# Substitutions in a minibinder against a bacterial PPC domain-containing protein

Target, a bacterial PPC domain-containing protein (possibly one domain of it): MLAIPAANGIECYMISFRRGELIIEELRKFLKEKNIDAGVFTSGIGSFDICNLHAITSTGLPPVDKYYNLEGPVEVGSLGGSVAGGEPHIHVVVSDPPNDKVYVGHLEPGSRCCYRVEVGLIAFKGVKTTRVTDERTGLIDIVEA

Starting minibinder, 66 residues: TKVREMTQEEFKAAGRRYAELEGISDDPATFTDTDRAMRFRLARALKLGEDLSDDEYLELDDPANW

The binder's first strand pairs with the target strand running from Y67 to E71. Binder helix 1 meets target V64, D65 and Y67, while helix 2 lies across a surface that includes target R28, N52, Y68, E108 and P109. All structures and outcomes here are computed predictions, untested by experiment. Each variant is made from the working design, the best so far, and compared with it.

## 1. E5Y and A37G

Binder E5, in the strand, touches target Y68 and forms a salt bridge with K66; A37, in helix 2, rests on target P109. The variant is predicted to bind more weakly. Y5 keeps both neighbours without the charge pairing, and G37 only grazes the target. Either loss could matter, as could glycine's tendency to loosen helices.

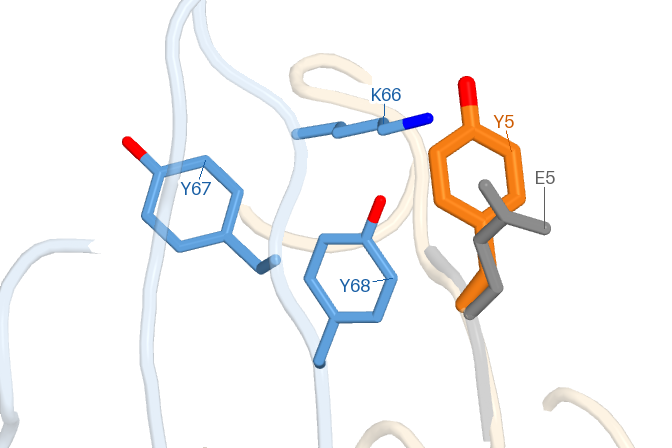
E5Y beside target K66, Y67 and Y68, with the old side chain gray, the new one orange and target residues blue. Each close-up shows one of several predicted models, with close polar atoms joined by dashes; the text goes by what most predictions agree on, which may be fewer bonds.

## 2. F40H

Binder F40, in helix 2, sits among target N52, Y67, Y68 and E108. With histidine, predicted binding is far weaker. No reliable placement emerges for the binder, which suggests that a smaller, polar ring cannot replace the phenyl group.

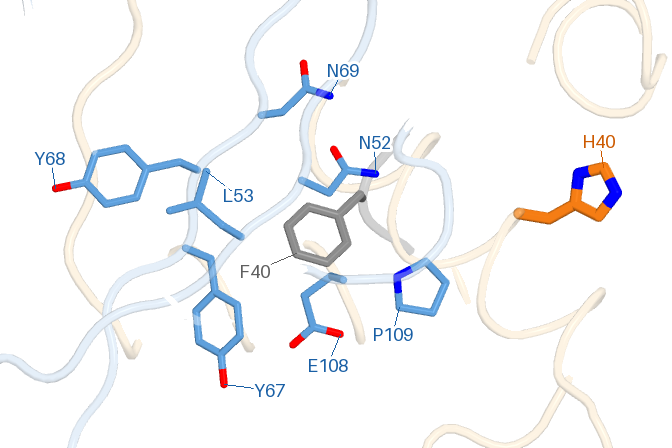
F40H laid onto the earlier design's pose, near target N52, Y67, Y68 and E108.

## 3. E22K and R36V

Binder E22, in helix 1, has no lasting target contact; R36, in helix 2, pairs with target E108 and touches P109. This variant is predicted to bind more tightly and becomes the working design. K22 stays clear of the interface, and V36 retains only P109. A compact nonpolar group may suit that proline, though the two substitutions are not separated.

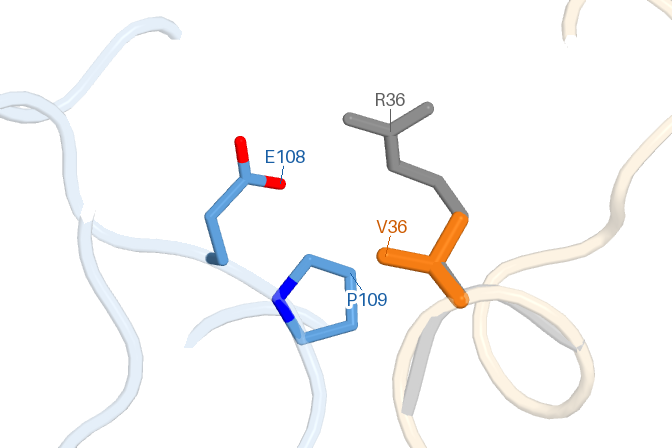
R36V beside target E108 and P109.

## 4. T1V and M6Y

At the binder's N terminus, T1 hydrogen-bonds to target D96 and the P73 backbone; strand residue M6 lies against target Y67 and Y68. Predicted binding is about the same, and neither substitution is kept. V1 loses those hydrogen bonds and Y6 loses Y68, while binder R4 gains bonds to target N69 and E71, possibly compensating.

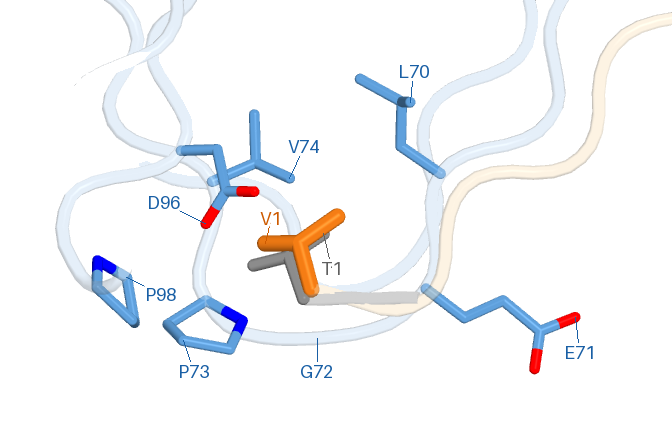
T1V near target L70, G72, P73 and D96.

## 5. D33I

Binder D33, in helix 2, touches target E25 and P109 and forms a salt bridge with R28. The isoleucine variant is expected to bind more weakly. I33 keeps these neighbours and adds target I24, but loses the bridge. A bulky hydrophobic group may fit poorly beside charged residues.

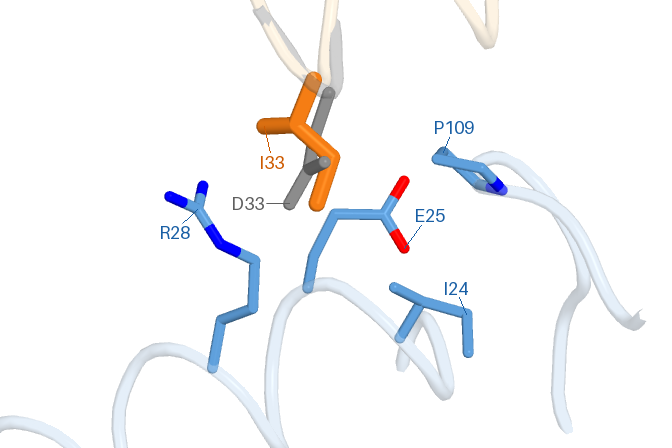
D33I among target I24, E25, R28 and P109.

## 6. R4N and V36F

Binder R4 pairs through its backbone with target N69, and V36 touches target P109. Together the substitutions weaken predicted binding. Both contacts persist, while binder M6 loses target Y68 and hydrogen bonds appear elsewhere, so the contacts give no clear explanation. Asparagine's low strand preference or phenylalanine's bulk could contribute.

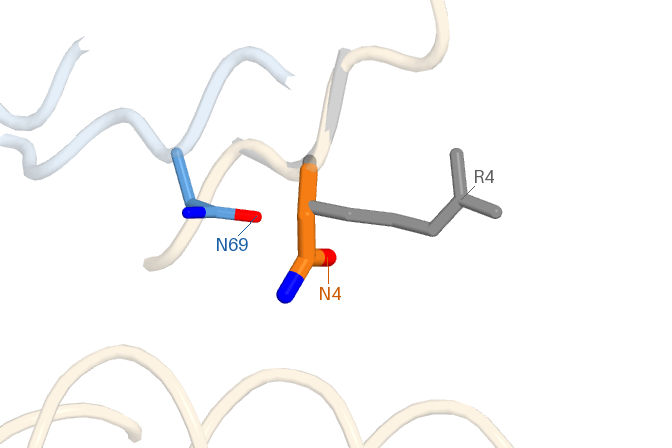
R4N opposite target N69.

## 7. D61I and W66Y

Binder D61, in helix 3, makes no consistent target contact, and the C-terminal W66 only brushes target L22. The variant is predicted to bind far more tightly, and both substitutions are carried forward. Y66 nestles against target L22, I50 and G110, hydrogen-bonds to the G110 backbone, and bonds to R112 through its own backbone. This new anchor is a plausible cause, although I61, still off the interface, may also contribute.

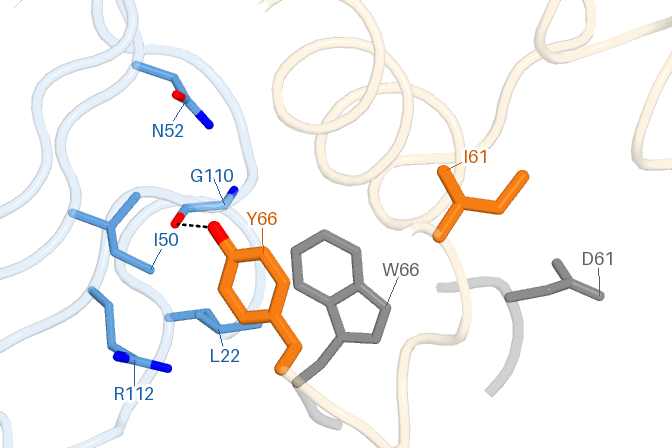
W66Y and D61I, with target L22, I50, G110 and R112.

## 8. R4V

Binder R4 meets target N69 through a backbone hydrogen bond. With valine the design is predicted to bind more tightly, so V4 joins the working design. The bond remains, and binder M6 regains a contact with target Y68 lost in the previous step. Beta-branched valine probably steadies the strand better than arginine or asparagine.

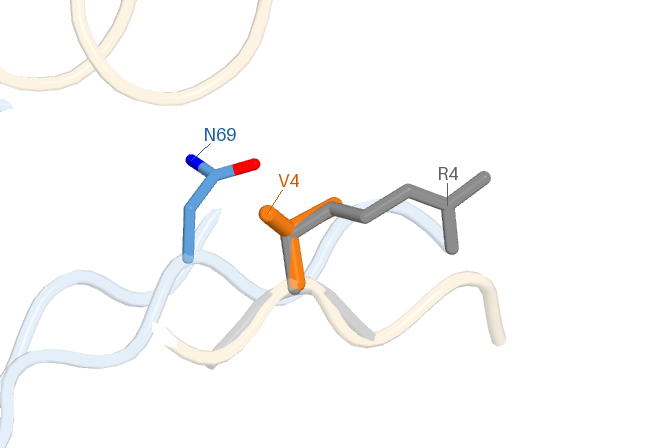
R4V opposite target N69.

## 9. R44H and Y66L

Binder R44, in helix 2, now hydrogen-bonds to target N69 as well as pairing with E71; Y66 lies against target L22, I50 and G110. Modelled binding is weaker. H44 keeps only the N69 bond, and L66 touches only L22. The lost salt bridge and the reduced terminal anchor may both count.

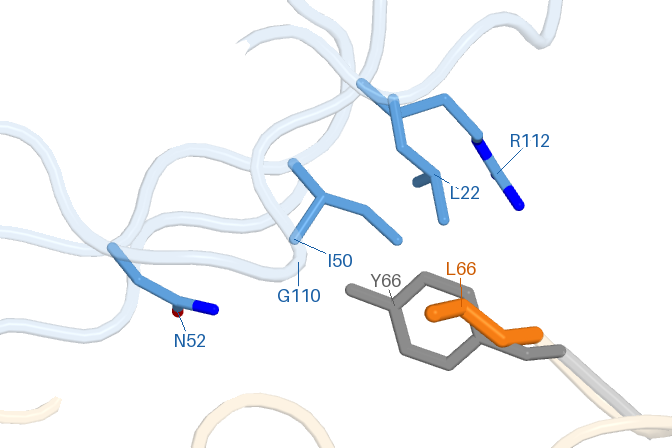
Y66L near target L22, I50, G110 and R112.

## 10. E5I and Q8D

Binder E5 pairs with target K66, while Q8, in helix 1, touches target V64 and bonds to the D65 backbone. Predicted binding hardly changes, and the working design stands. I5 still touches target K66 and Y68 without a salt bridge. D8 keeps the bond between backbones but puts a like charge near D65. Neither original side chain appears essential.

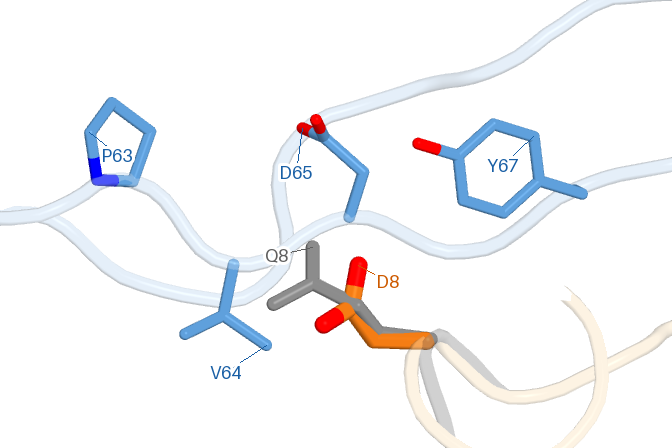
Q8D near target P63, V64, D65 and Y67.

## 11. F40N and R44M

Binder F40 contacts target N52, Y67, Y68 and E108, and R44 bonds to target N69 and E71. This pair is predicted to bind far more weakly. N40 hydrogen-bonds to E108 but leaves both tyrosines, while M44 touches its neighbours without polar bonds. Lost aromatic packing probably matters, given F40H, but R44M may share the cost.

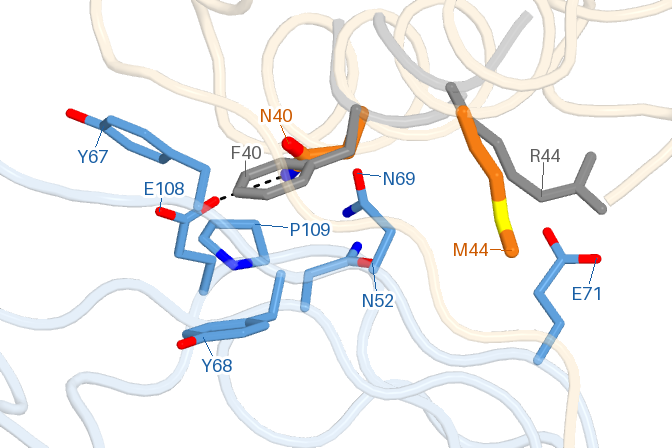
F40N and R44M, with target N52, Y67, Y68, N69, E71 and E108.

## 12. Q8N

Binder Q8 touches target V64 and reaches the D65 backbone with both its side chain and its main chain. Asparagine leaves computed binding about level and is not adopted. Only the side-chain hydrogen bond disappears, suggesting that it adds little.

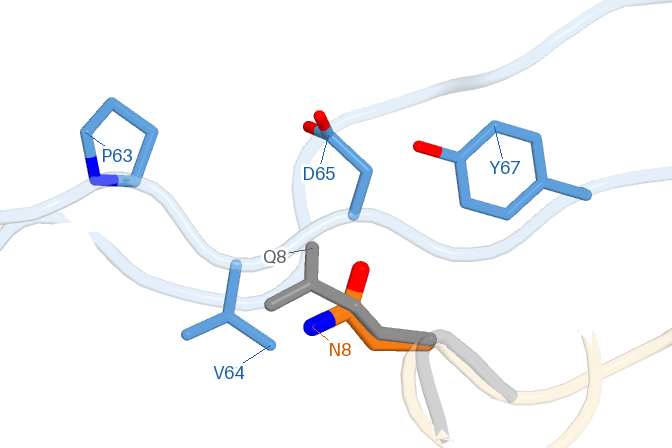
Q8N near target P63, V64, D65 and Y67.

## 13. F11Y and R44K

Binder F11, in helix 1, leans on target Y67, and R44 engages target N69 and E71. The variant is predicted to bind about as tightly and is not kept. Y11 holds the Y67 contact, while K44 loses N69 but preserves the E71 salt bridge. Positive charge may be the main requirement at position 44.

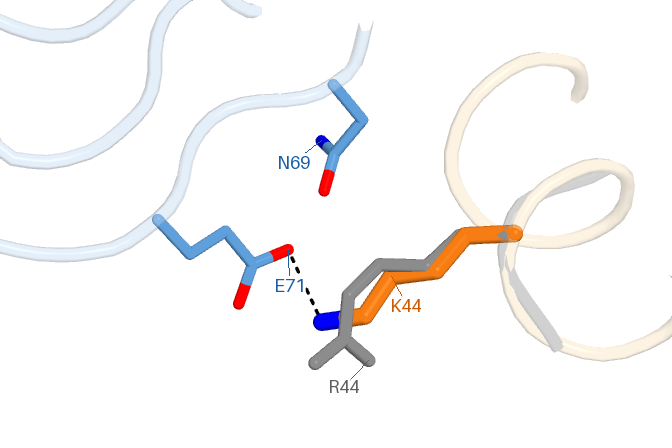
R44K beside target N69 and E71.

## 14. D33A and R41K

In helix 2, binder D33 pairs with target R28, whereas R41 has no regular target partner. Predicted affinity is similar, leaving the working design in place. A33 loses R28, and K41 gains a salt bridge with target E71. One bridge may offset the other, or small alanine may simply fit better than isoleucine.

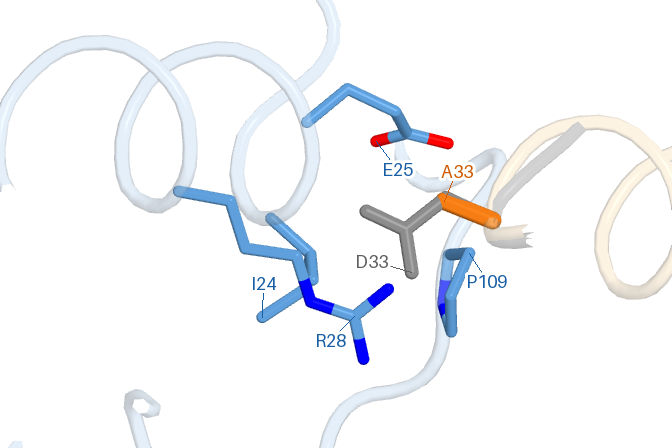
D33A among target I24, E25, R28 and P109.

## 15. F11I and R44K

Binder F11 touches target Y67, and R44 bonds to target N69 and E71. Little change in binding is predicted, and neither substitution is retained. I11 still reaches Y67 and K44 still pairs with E71, so position 11 seems not to need a ring.

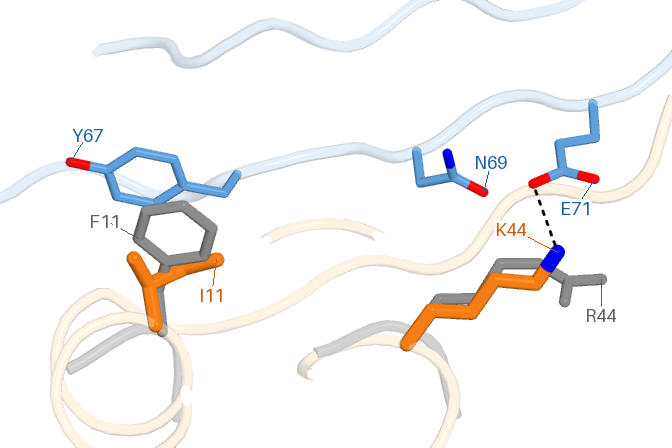
R44K and F11I, with target Y67, N69 and E71.

## 16. E5R and R44L

Binder E5 and R44 form salt bridges with target K66 and E71, respectively. The resulting design is predicted to bind more weakly. R5 brings positive charge close to K66, and L44 scarcely reaches N69 or E71. Since the E5I variant tolerates losing the K66 bridge, repulsion or the loss at position 44 is the likelier cause.

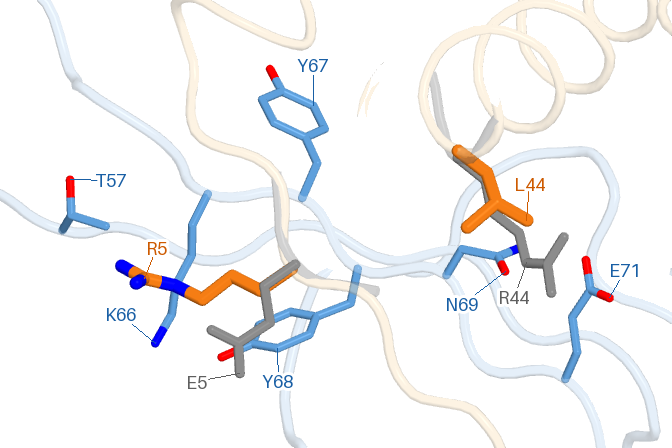
E5R and R44L, with target K66, Y68, N69 and E71.

## 17. F11Y

Binder F11, against target Y67, is here replaced alone. Predicted binding stays about the same, and F11 is retained. Y11 makes the same contact, so its hydroxyl appears neither to help nor to hinder.

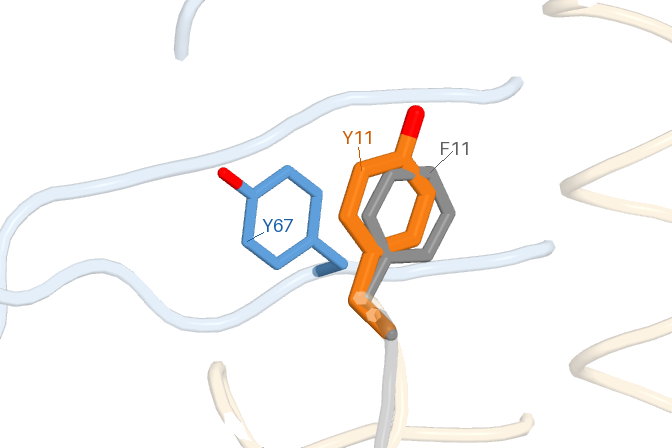
F11Y beside target Y67.

## 18. V4K and F40D

Binder V4 pairs with the backbone of target N69, and F40 sits among target N52, Y67, Y68 and E108. Binding is predicted to be far weaker, and the complex cannot be modelled with confidence. Replacing the ring with a negative charge near E108 is a likely cause, though V4K may add to it.

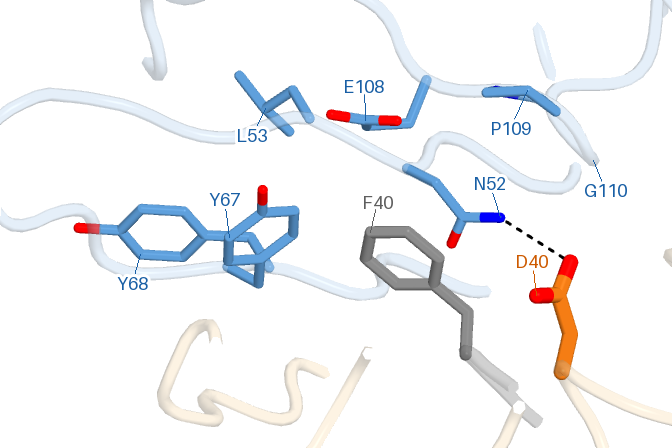
F40D near target N52, Y67, Y68 and E108.

## The best design and what the target favors

The best design overall is variant 8: TKVVEMTQEEFKAAGRRYAELKGISDDPATFTDTDVAMRFRLARALKLGEDLSDDEYLELIDPANY

It carries R4V, E22K, R36V, D61I and W66Y. It is predicted to bind far more tightly than the start, with a confidently modelled interface.

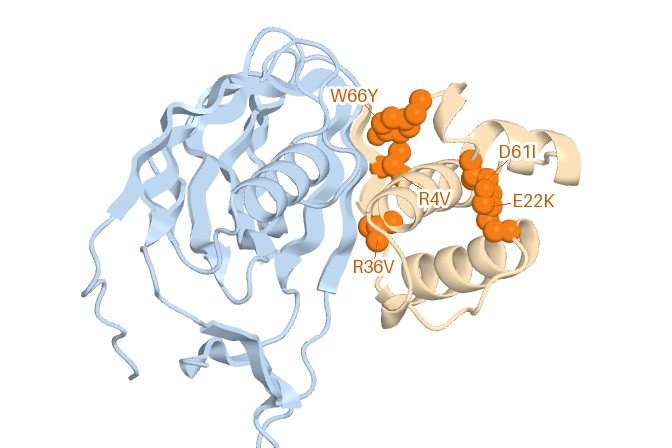
The final complex, with the target pale blue, the binder pale orange and side chains that differ from the start as orange spheres.

The predictions favor a binder strand paired with target Y67 to E71, with valine at binder position 4. On helix 2 they favor phenylalanine at 40 against the target tyrosines, and arginine or lysine at 44 facing target E71. Compact nonpolar residues at 36 and 37 appear to suit target P109, and a terminal tyrosine supplies packing and hydrogen bonds around target G110. The evidence for positions 36, 37, 44 and 66 comes only from paired substitutions.

Binder positions 8 and 11 tolerate the replacements tried. Above all, the predictions disfavor polar or charged residues at 40. They also disfavor isoleucine at 33 and, less certainly, glycine at 37, leucine at 66, a neutral residue at 44 and positive charge beside target K66.